Our target today comes from bacteria and is annotated as RNA polymerase subunit sigma-54, though the sequence may represent just one domain.

Here is the target: MQKPVQVTFRNLDRSEAIVDIVEEKASKLEHYFDQIISCHVVIEKPHKHQHKGEHFHVRVDIKVPNTEIVTGRDPEQDTRHVDLHSAINDAFEASTRRLKAHVDRLQGL

The site to keep in mind runs from a loop, Asp13, Arg14 and Ser15, into a helical stretch carrying Glu16, Ala17, Asp20, Ile21, Glu24 and Lys28. Asp83, His85 and Asn89 contribute from further along the target chain.

And here is our starting minibinder, 63 residues long: MPETEDEILESFLRVSRALLRDLRRALRRAGGDPEARREAIAEFLRAFRHIFQEFLERLRRAQ

A model of the two together, with the target as the first chain:
């Protein structure tokens, strides 16, 4: 086992399915760039808002040599994040895009 | 390297099993409360739709 990705649940119950999804997505990042130092994913449900329904916030912190790549730092209020799986997918797509840009910069591309 | 079909199938089975485990737990917590049961089933169906759509997309890309 490589070092495990750290997954934190705030204000919602831990889910084995979500952990498996996050671990799989993180392993794809490691396959792309093998110098990832750590990956920390924070999944939270904000305090209840009676007329907004469930909103989810996912933050992905990727530490690589000399820098950190952080996505989802600010909570968003758009409705595209009413579904946790969509929020996770979007956070990892953004993290992947930023990681690839970082790697390209290291290679002078 | 592209994913193999076996990798894609294994991933789908693993996540599907975990979703069913989560559903079972949610139904036990709901007991006989019809609203809570309906919400547990709806959440399962939403999650399953997403993993199934991703599964089909990954199979398509492996072609």
């Amino acid at each position: 086992m490589q070092k495990p990705v750290q997954v934190t649940f705030r204000n919602l119950d831990r889910s084995e399915a979500i952990v498996d999804i996050v671990e799989e997505k993180a392993s794809k990042l490691e396959h792309y760039f093998d110098q990832i130092i750590s990956c920390h994913v924070v999944i939270e449900k904000p305090h209840k808002h009676q007329h907004k329904g469930e909103h989810f916030h996912v933050r992905v912190d990727i530490k690589v040599p000399n820098t950190e790549i952080v996505t989802g730092r600010d909570p968003e209020q758009d409705t595209r994040h009413v579904d946790l799986h969509s929020a996770i997918n979007d956070a990892f797509e953004a993290s992947t895009r930023r990681l690839k840009a970082h790697v390209d910069r290291l290679q002078g591309l | 390297m592209p994913e193999t079909e076996d990798e894609i199938l294994e991933s789908f089975l693993r996540v599907s099993r975990a979703l069913l485990r989560d559903l079972r737990r949610a139904l036990r917590r709901a007991g006989g409360d019809p609203e809570a049961r309906r919400e547990a089933i709806a959440e399962f169906l939403r999650a399953f739709r997403h993993i199934f759509q991703e599964f089909l997309e990954r199979l398509r890309r492996a072609q």

Every structure and binding outcome we discuss is computed, not measured. At the outset, the binder cannot be placed on the target with confidence.

## Mutant 1: D22E

We begin in the binder's first helix with D22E, and predicted binding is weaker. The substitution keeps the negative charge and adds a methylene group. Neither design has a reliable placement, so contacts cannot tell us why. The starting design remains the current lead.

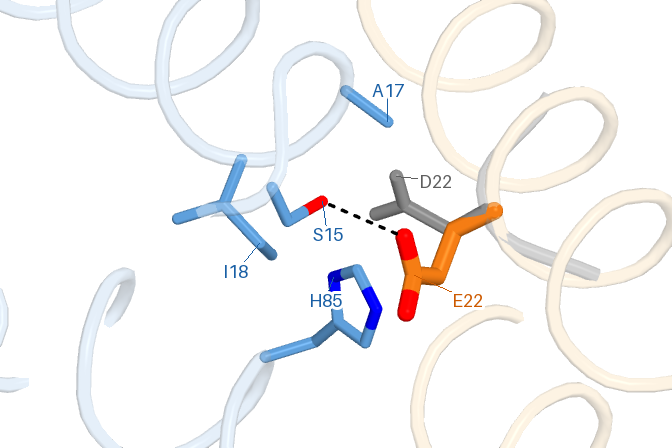
D22E near target Ser15, Ala17, Ile18 and His85, with the old binder laid onto the new pose; old side chains are gray, new ones orange and target residues blue. Here and below, any dashes link polar atoms that lie close in one sampled model; some don't hold up in repeat predictions, and the text doesn't count them.

## Mutant 2: M1L/F44Y

Now take M1L/F44Y, in the binder's opening loop and second helix. The result is a large predicted gain. The binder now has a credible placement, yet neither Leu1 nor Tyr44 makes lasting contact with the target. The effect may work through the binder's own fold, and we cannot credit either substitution alone. Both go forward in the current lead.

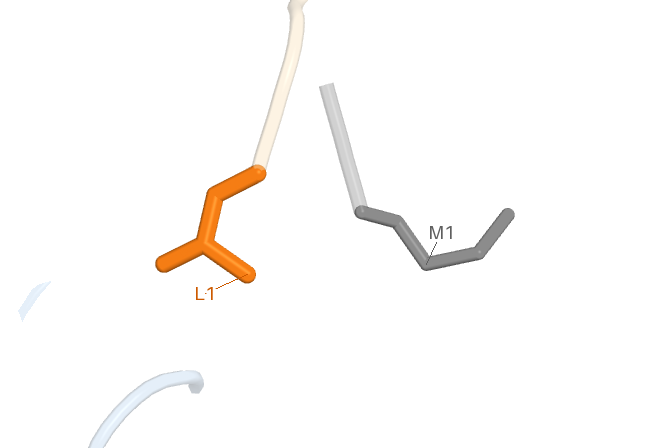
M1L, with no target residue close enough to draw.

## Mutant 3: L1S

Staying at the binder's tip, L1S scores below the current lead. A hydrophobic side chain becomes small and polar, but neither engages the target consistently, so the contacts leave this unexplained. We keep Leu1.

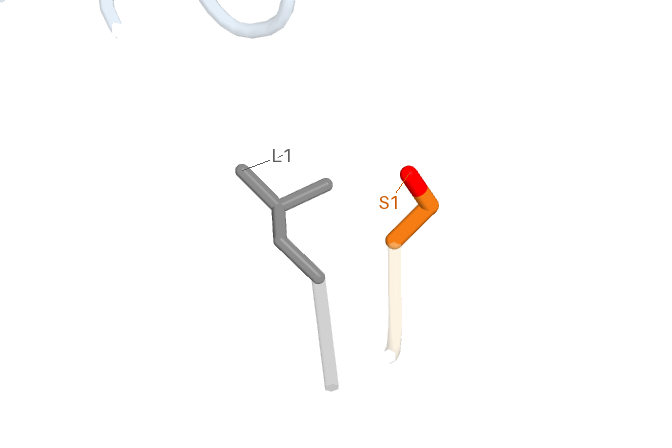
L1S, with no target residue within drawing range.

## Mutant 4: S11V

S11V, in the first helix, brings a predicted loss. The binder's Ser11 hydrogen-bonds to target Glu24, whereas valine only rests against it. A carboxylate is presumably better served by a hydroxyl than by methyl groups.

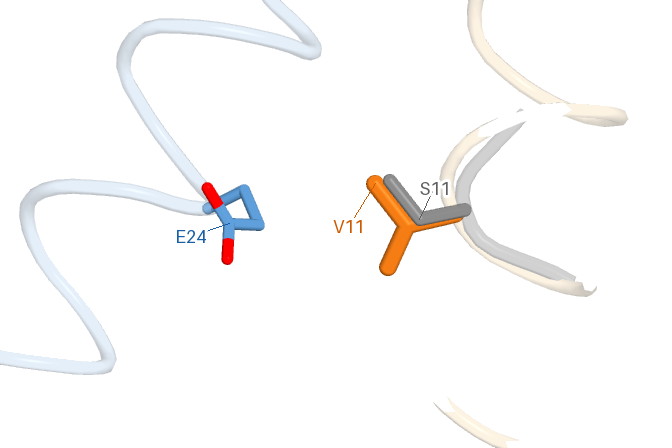
S11V beside target Glu24.

## Mutant 5: R29D

What about R29D, at the far end of that helix? It is predicted to be damaging. The binder's Arg29 forms a salt bridge with target Asp13, and aspartate, now matching that residue's charge, holds no contact. Binder Arg21 and Arg25 also let go of target Glu16, suggesting that this whole end of the helix loosens.

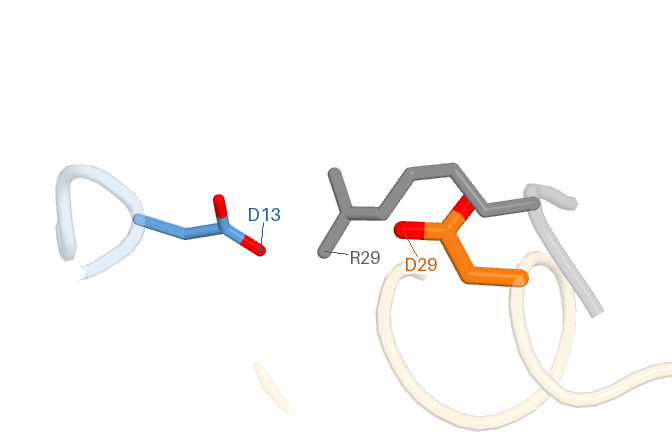
R29D with target Asp13.

## Mutant 6: R25V/H50Y

R25V/H50Y changes both helices, and predicted binding is weaker. Valine gives up the salt bridge from binder Arg25 to target Glu16. Tyrosine keeps the packing that His50 had against target His85 and adds hydrogen bonding to target Ser86, including its backbone. The lost bridge may outweigh those additions, but this pair cannot separate the effects.

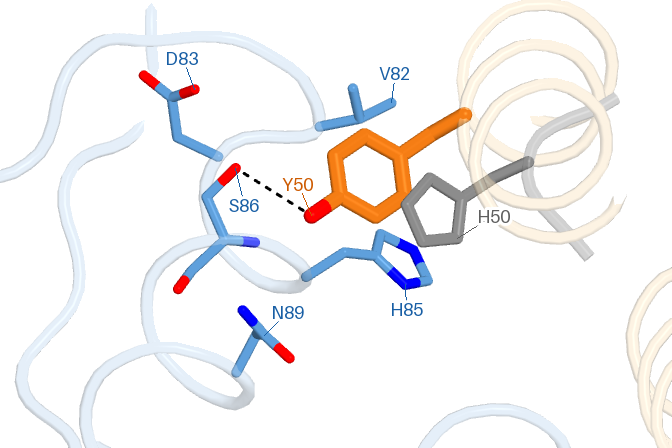
H50Y among target Val82, Asp83, His85, Ser86 and Asn89.

## Mutant 7: S11L

Back in the first helix, S11L gives a large predicted loss. Leucine cannot supply serine's hydrogen bond to target Glu24, and the binder's placement becomes uncertain. A bulky, greasy group is probably a poor neighbour for that charge.

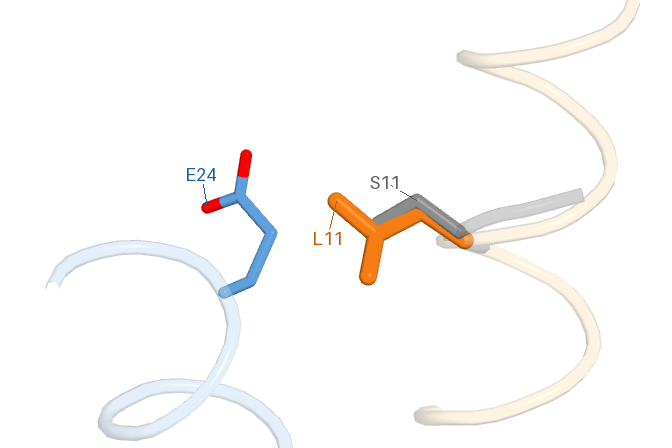
S11L next to target Glu24.

## Mutant 8: V15L

One turn along, V15L scores below the current lead. The binder's Val15 sits against target Ile21, and leucine reaches both Ile21 and Asp20. Notice that touching more need not help: the longer side chain may fit less neatly, bringing hydrocarbon up to an acid.

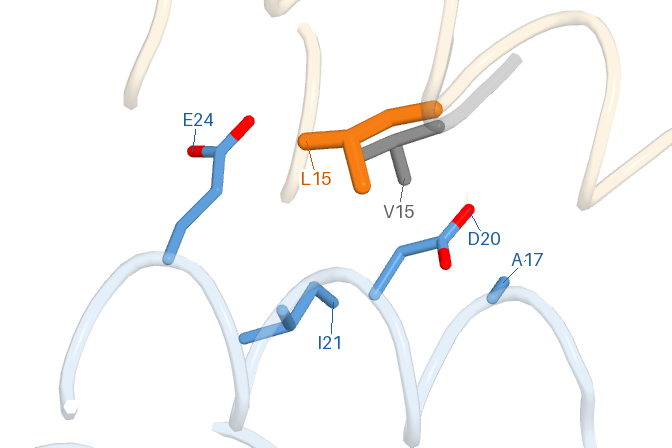
V15L with target Ala17, Asp20, Ile21 and Glu24.

## Mutant 9: L9R

With L9R, also in the first helix, predicted binding is stronger. Neither leucine nor arginine has a persistent target partner here, so we have no direct explanation. Arginine might suit a solvent-facing position, or its charge might complement the acidic site from a distance. Arg9 joins Leu1 and Tyr44 in the current lead.

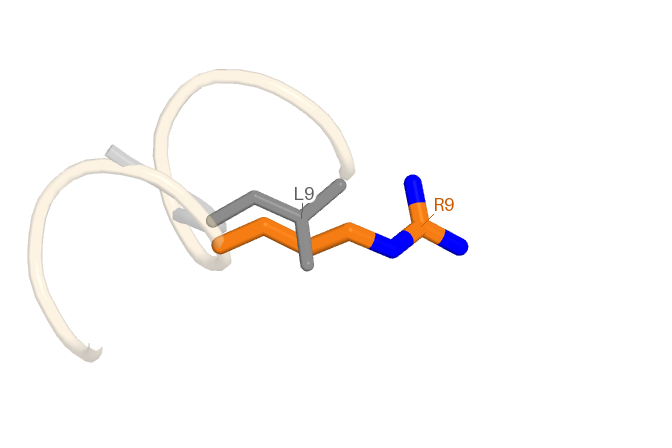
L9R, with no target residue near enough to show.

## Mutant 10: I51W

Over in the second helix, I51W is predicted to be severely damaging. The binder's Ile51 only grazes target Ile21 and His85. Tryptophan presses against both, reaches target Lys25 and hydrogen-bonds to His85. But look at the other helix: binder Ala18, Asp22 and Arg25 all lose contact with target Glu16, including Arg25's salt bridge. The large ring may wedge that helix away.

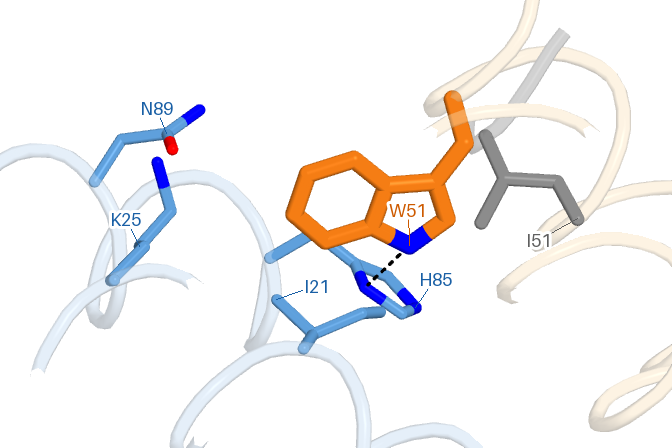
I51W among target Ile21, Lys25, His85 and Asn89.

## Mutant 11: A18G/R58A

A18G/R58A trims a side chain in each helix and scores far below the current lead. Binder Ala18 had nestled against target Glu16 and Ala17, while Arg58 formed a salt bridge with target Glu24. Now no dependable arrangement emerges. Glycine removes packing and tends to destabilize helices, and alanine cannot pair with an acid, so either or both could be responsible.

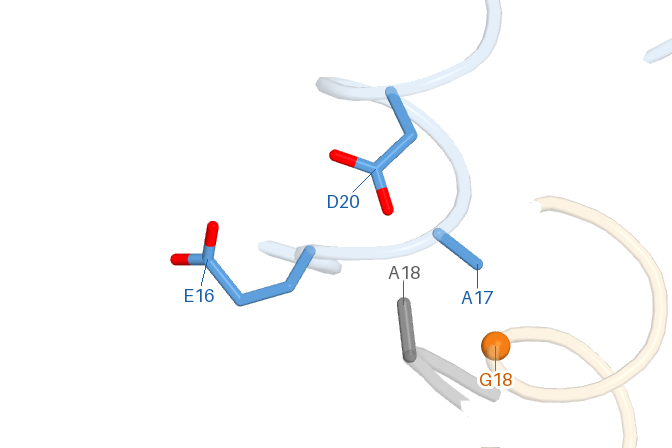
A18G near target Glu16, Ala17 and Asp20.

## Mutant 12: S11I

We return to the first helix for S11I, and predicted binding is much weaker. As with leucine, the hydroxyl that bonded to target Glu24 is gone and the binder cannot be reliably placed. Valine's milder loss suggests that removing the hydroxyl costs something and extra bulk costs more.

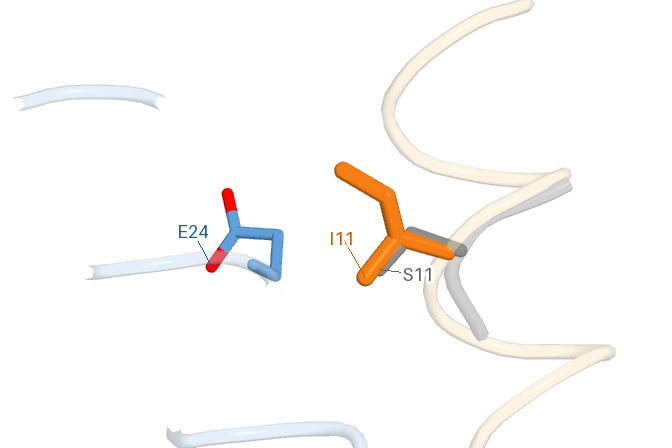
S11I alongside target Glu24.

## Mutant 13: R25H

Further down that helix, R25H produces a predicted loss. The salt bridge from binder Arg25 to target Glu16 dwindles to a glancing contact. Histidine is shorter and mostly neutral, so this position seems to need reach and positive charge, which valine also lacked.

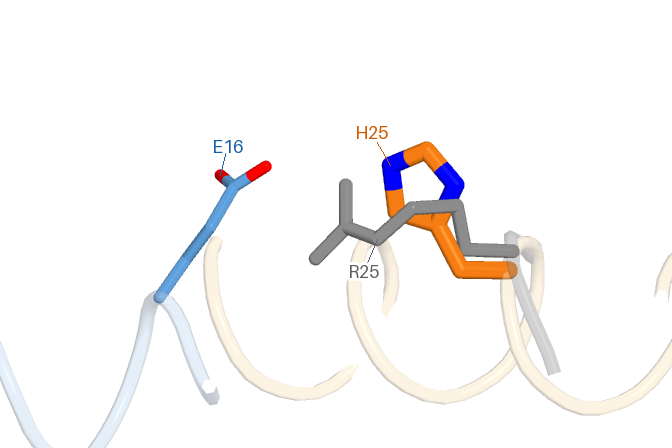
R25H with target Glu16.

## Mutant 14: R58K

Now consider R58K, late in the second helix. The predicted loss is large. Binder Arg58 pairs with target Glu24 despite lying near the positive target Lys28, and with lysine the binding arrangement becomes unclear. Charge alone appears insufficient; arginine's length and broad, hydrogen-bonding guanidinium group may be what counts.

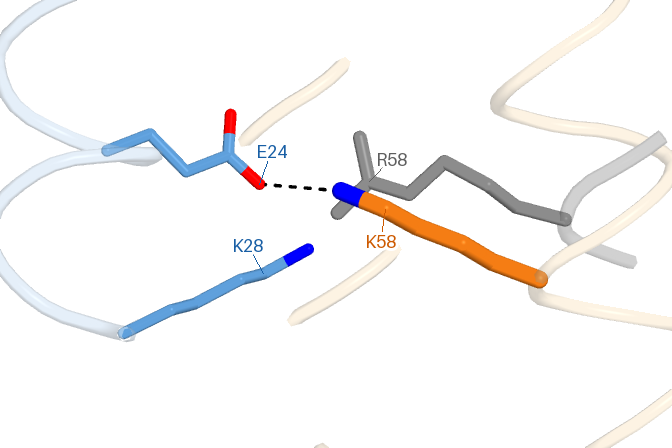
R58K with target Glu24 and Lys28.

## Mutant 15: I51S

In the same helix, I51S scores far below the current lead. Serine loses isoleucine's light contact with target Ile21 and His85, which hardly explains so large an effect. Taken with tryptophan, it suggests that a medium-sized hydrophobic residue acts as a spacer here, or supports the binder's fold.

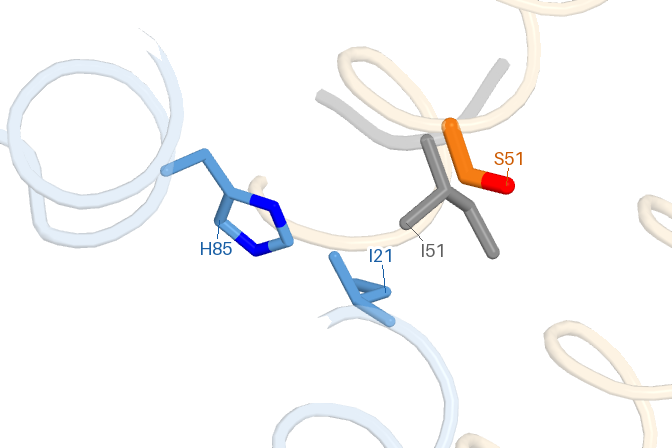
I51S near target Ile21 and His85.

## Mutant 16: R58W

R58W puts an aromatic ring late in the second helix, and it is predicted to be highly damaging. Tryptophan cannot replace the salt bridge to target Glu24, and confidence in the placement disappears. Like lysine, it points to a specific need for arginine.

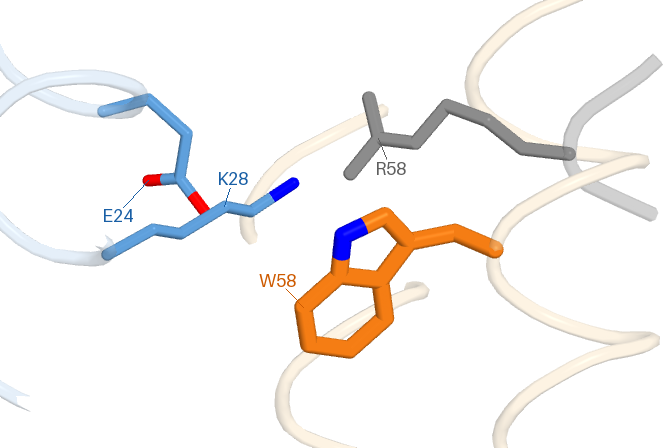
R58W beside target Glu24 and Lys28.

## Mutant 17: V15I

V15I, in the first helix, yields a predicted gain. Isoleucine lies against target Ile21, as valine did. Unlike leucine, it adds a carbon while keeping valine's branching near the backbone, which may give a snugger fit. Binder Glu3 also ceases to sit near target Glu24, possibly easing repulsion. Ile15 becomes part of the current lead.

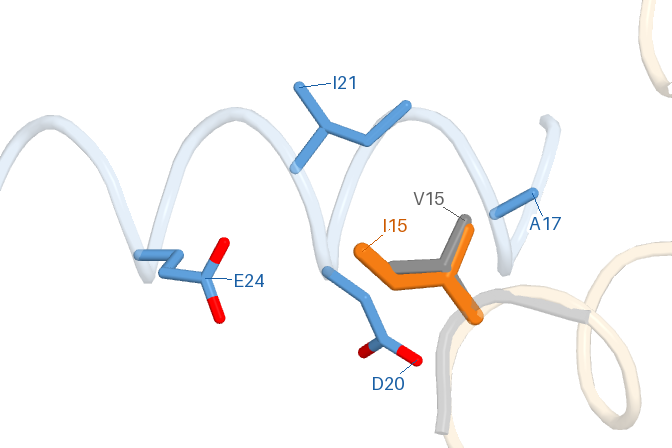
V15I with target Ala17, Asp20, Ile21 and Glu24.

## Mutant 18: S11V

S11V comes up again, now with Arg9 and Ile15 in the same helix, and predicted binding is weaker. The hydrogen bond to target Glu24 again gives way to simple packing. Binder Glu54 gains a salt bridge to target Lys25, but binder Glu3 returns close to the like-charged Glu24. The new bridge apparently does not compensate, so Ser11 stays.

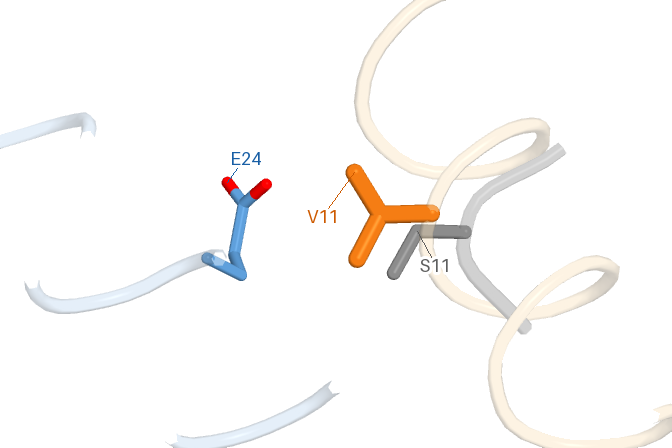
S11V and target Glu24.

## What this target wants

The best design overall is mutant 17, which carries M1L/L9R/V15I/F44Y. It scores far above the start, and its interface is predicted with confidence.

Here is its sequence: LPETEDEIRESFLRISRALLRDLRRALRRAGGDPEARREAIAEYLRAFRHIFQEFLERLRRAQ

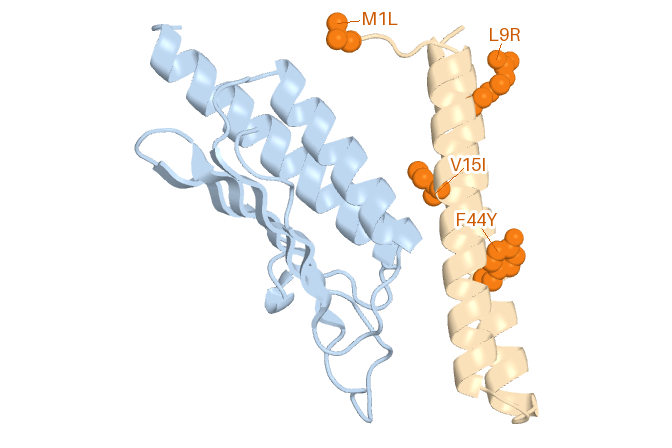
The whole final complex, with the target pale blue, the binder pale orange and side chains that differ from the start as orange spheres.

So what should you take away? The predictions favor a compact hydrophobic centre flanked by arginines that meet the target's acids. In the centre, binder Ile15 covers target Ile21, and Ala18 and Leu19 meet target Ala17. Position 15 does best with isoleucine, while leucine falls below valine.

On one side, target Glu24 takes a hydrogen bond from binder Ser11 and salt bridges from Arg14 and Arg58, while binder Glu3 pairs with target Lys28. On the other, binder Arg21 and Arg25 pair with target Glu16, and Arg29 with target Asp13. Binder Asp22 hydrogen-bonds to target Ser15 and the backbone of Glu16 and Ala17, and binder His50 leans on target His85. Several of these binder positions were never varied alone, so their roles rest on the modelled structure.

The predictions also favor keeping binder Ile51, Arg9 and the Leu1/Tyr44 pair, despite little or no target contact. They argue against hydrophobic residues at position 11, a much larger or a small polar residue at 51, and replacing the arginines at 25, 29 or 58, where at 58 even lysine falls well short.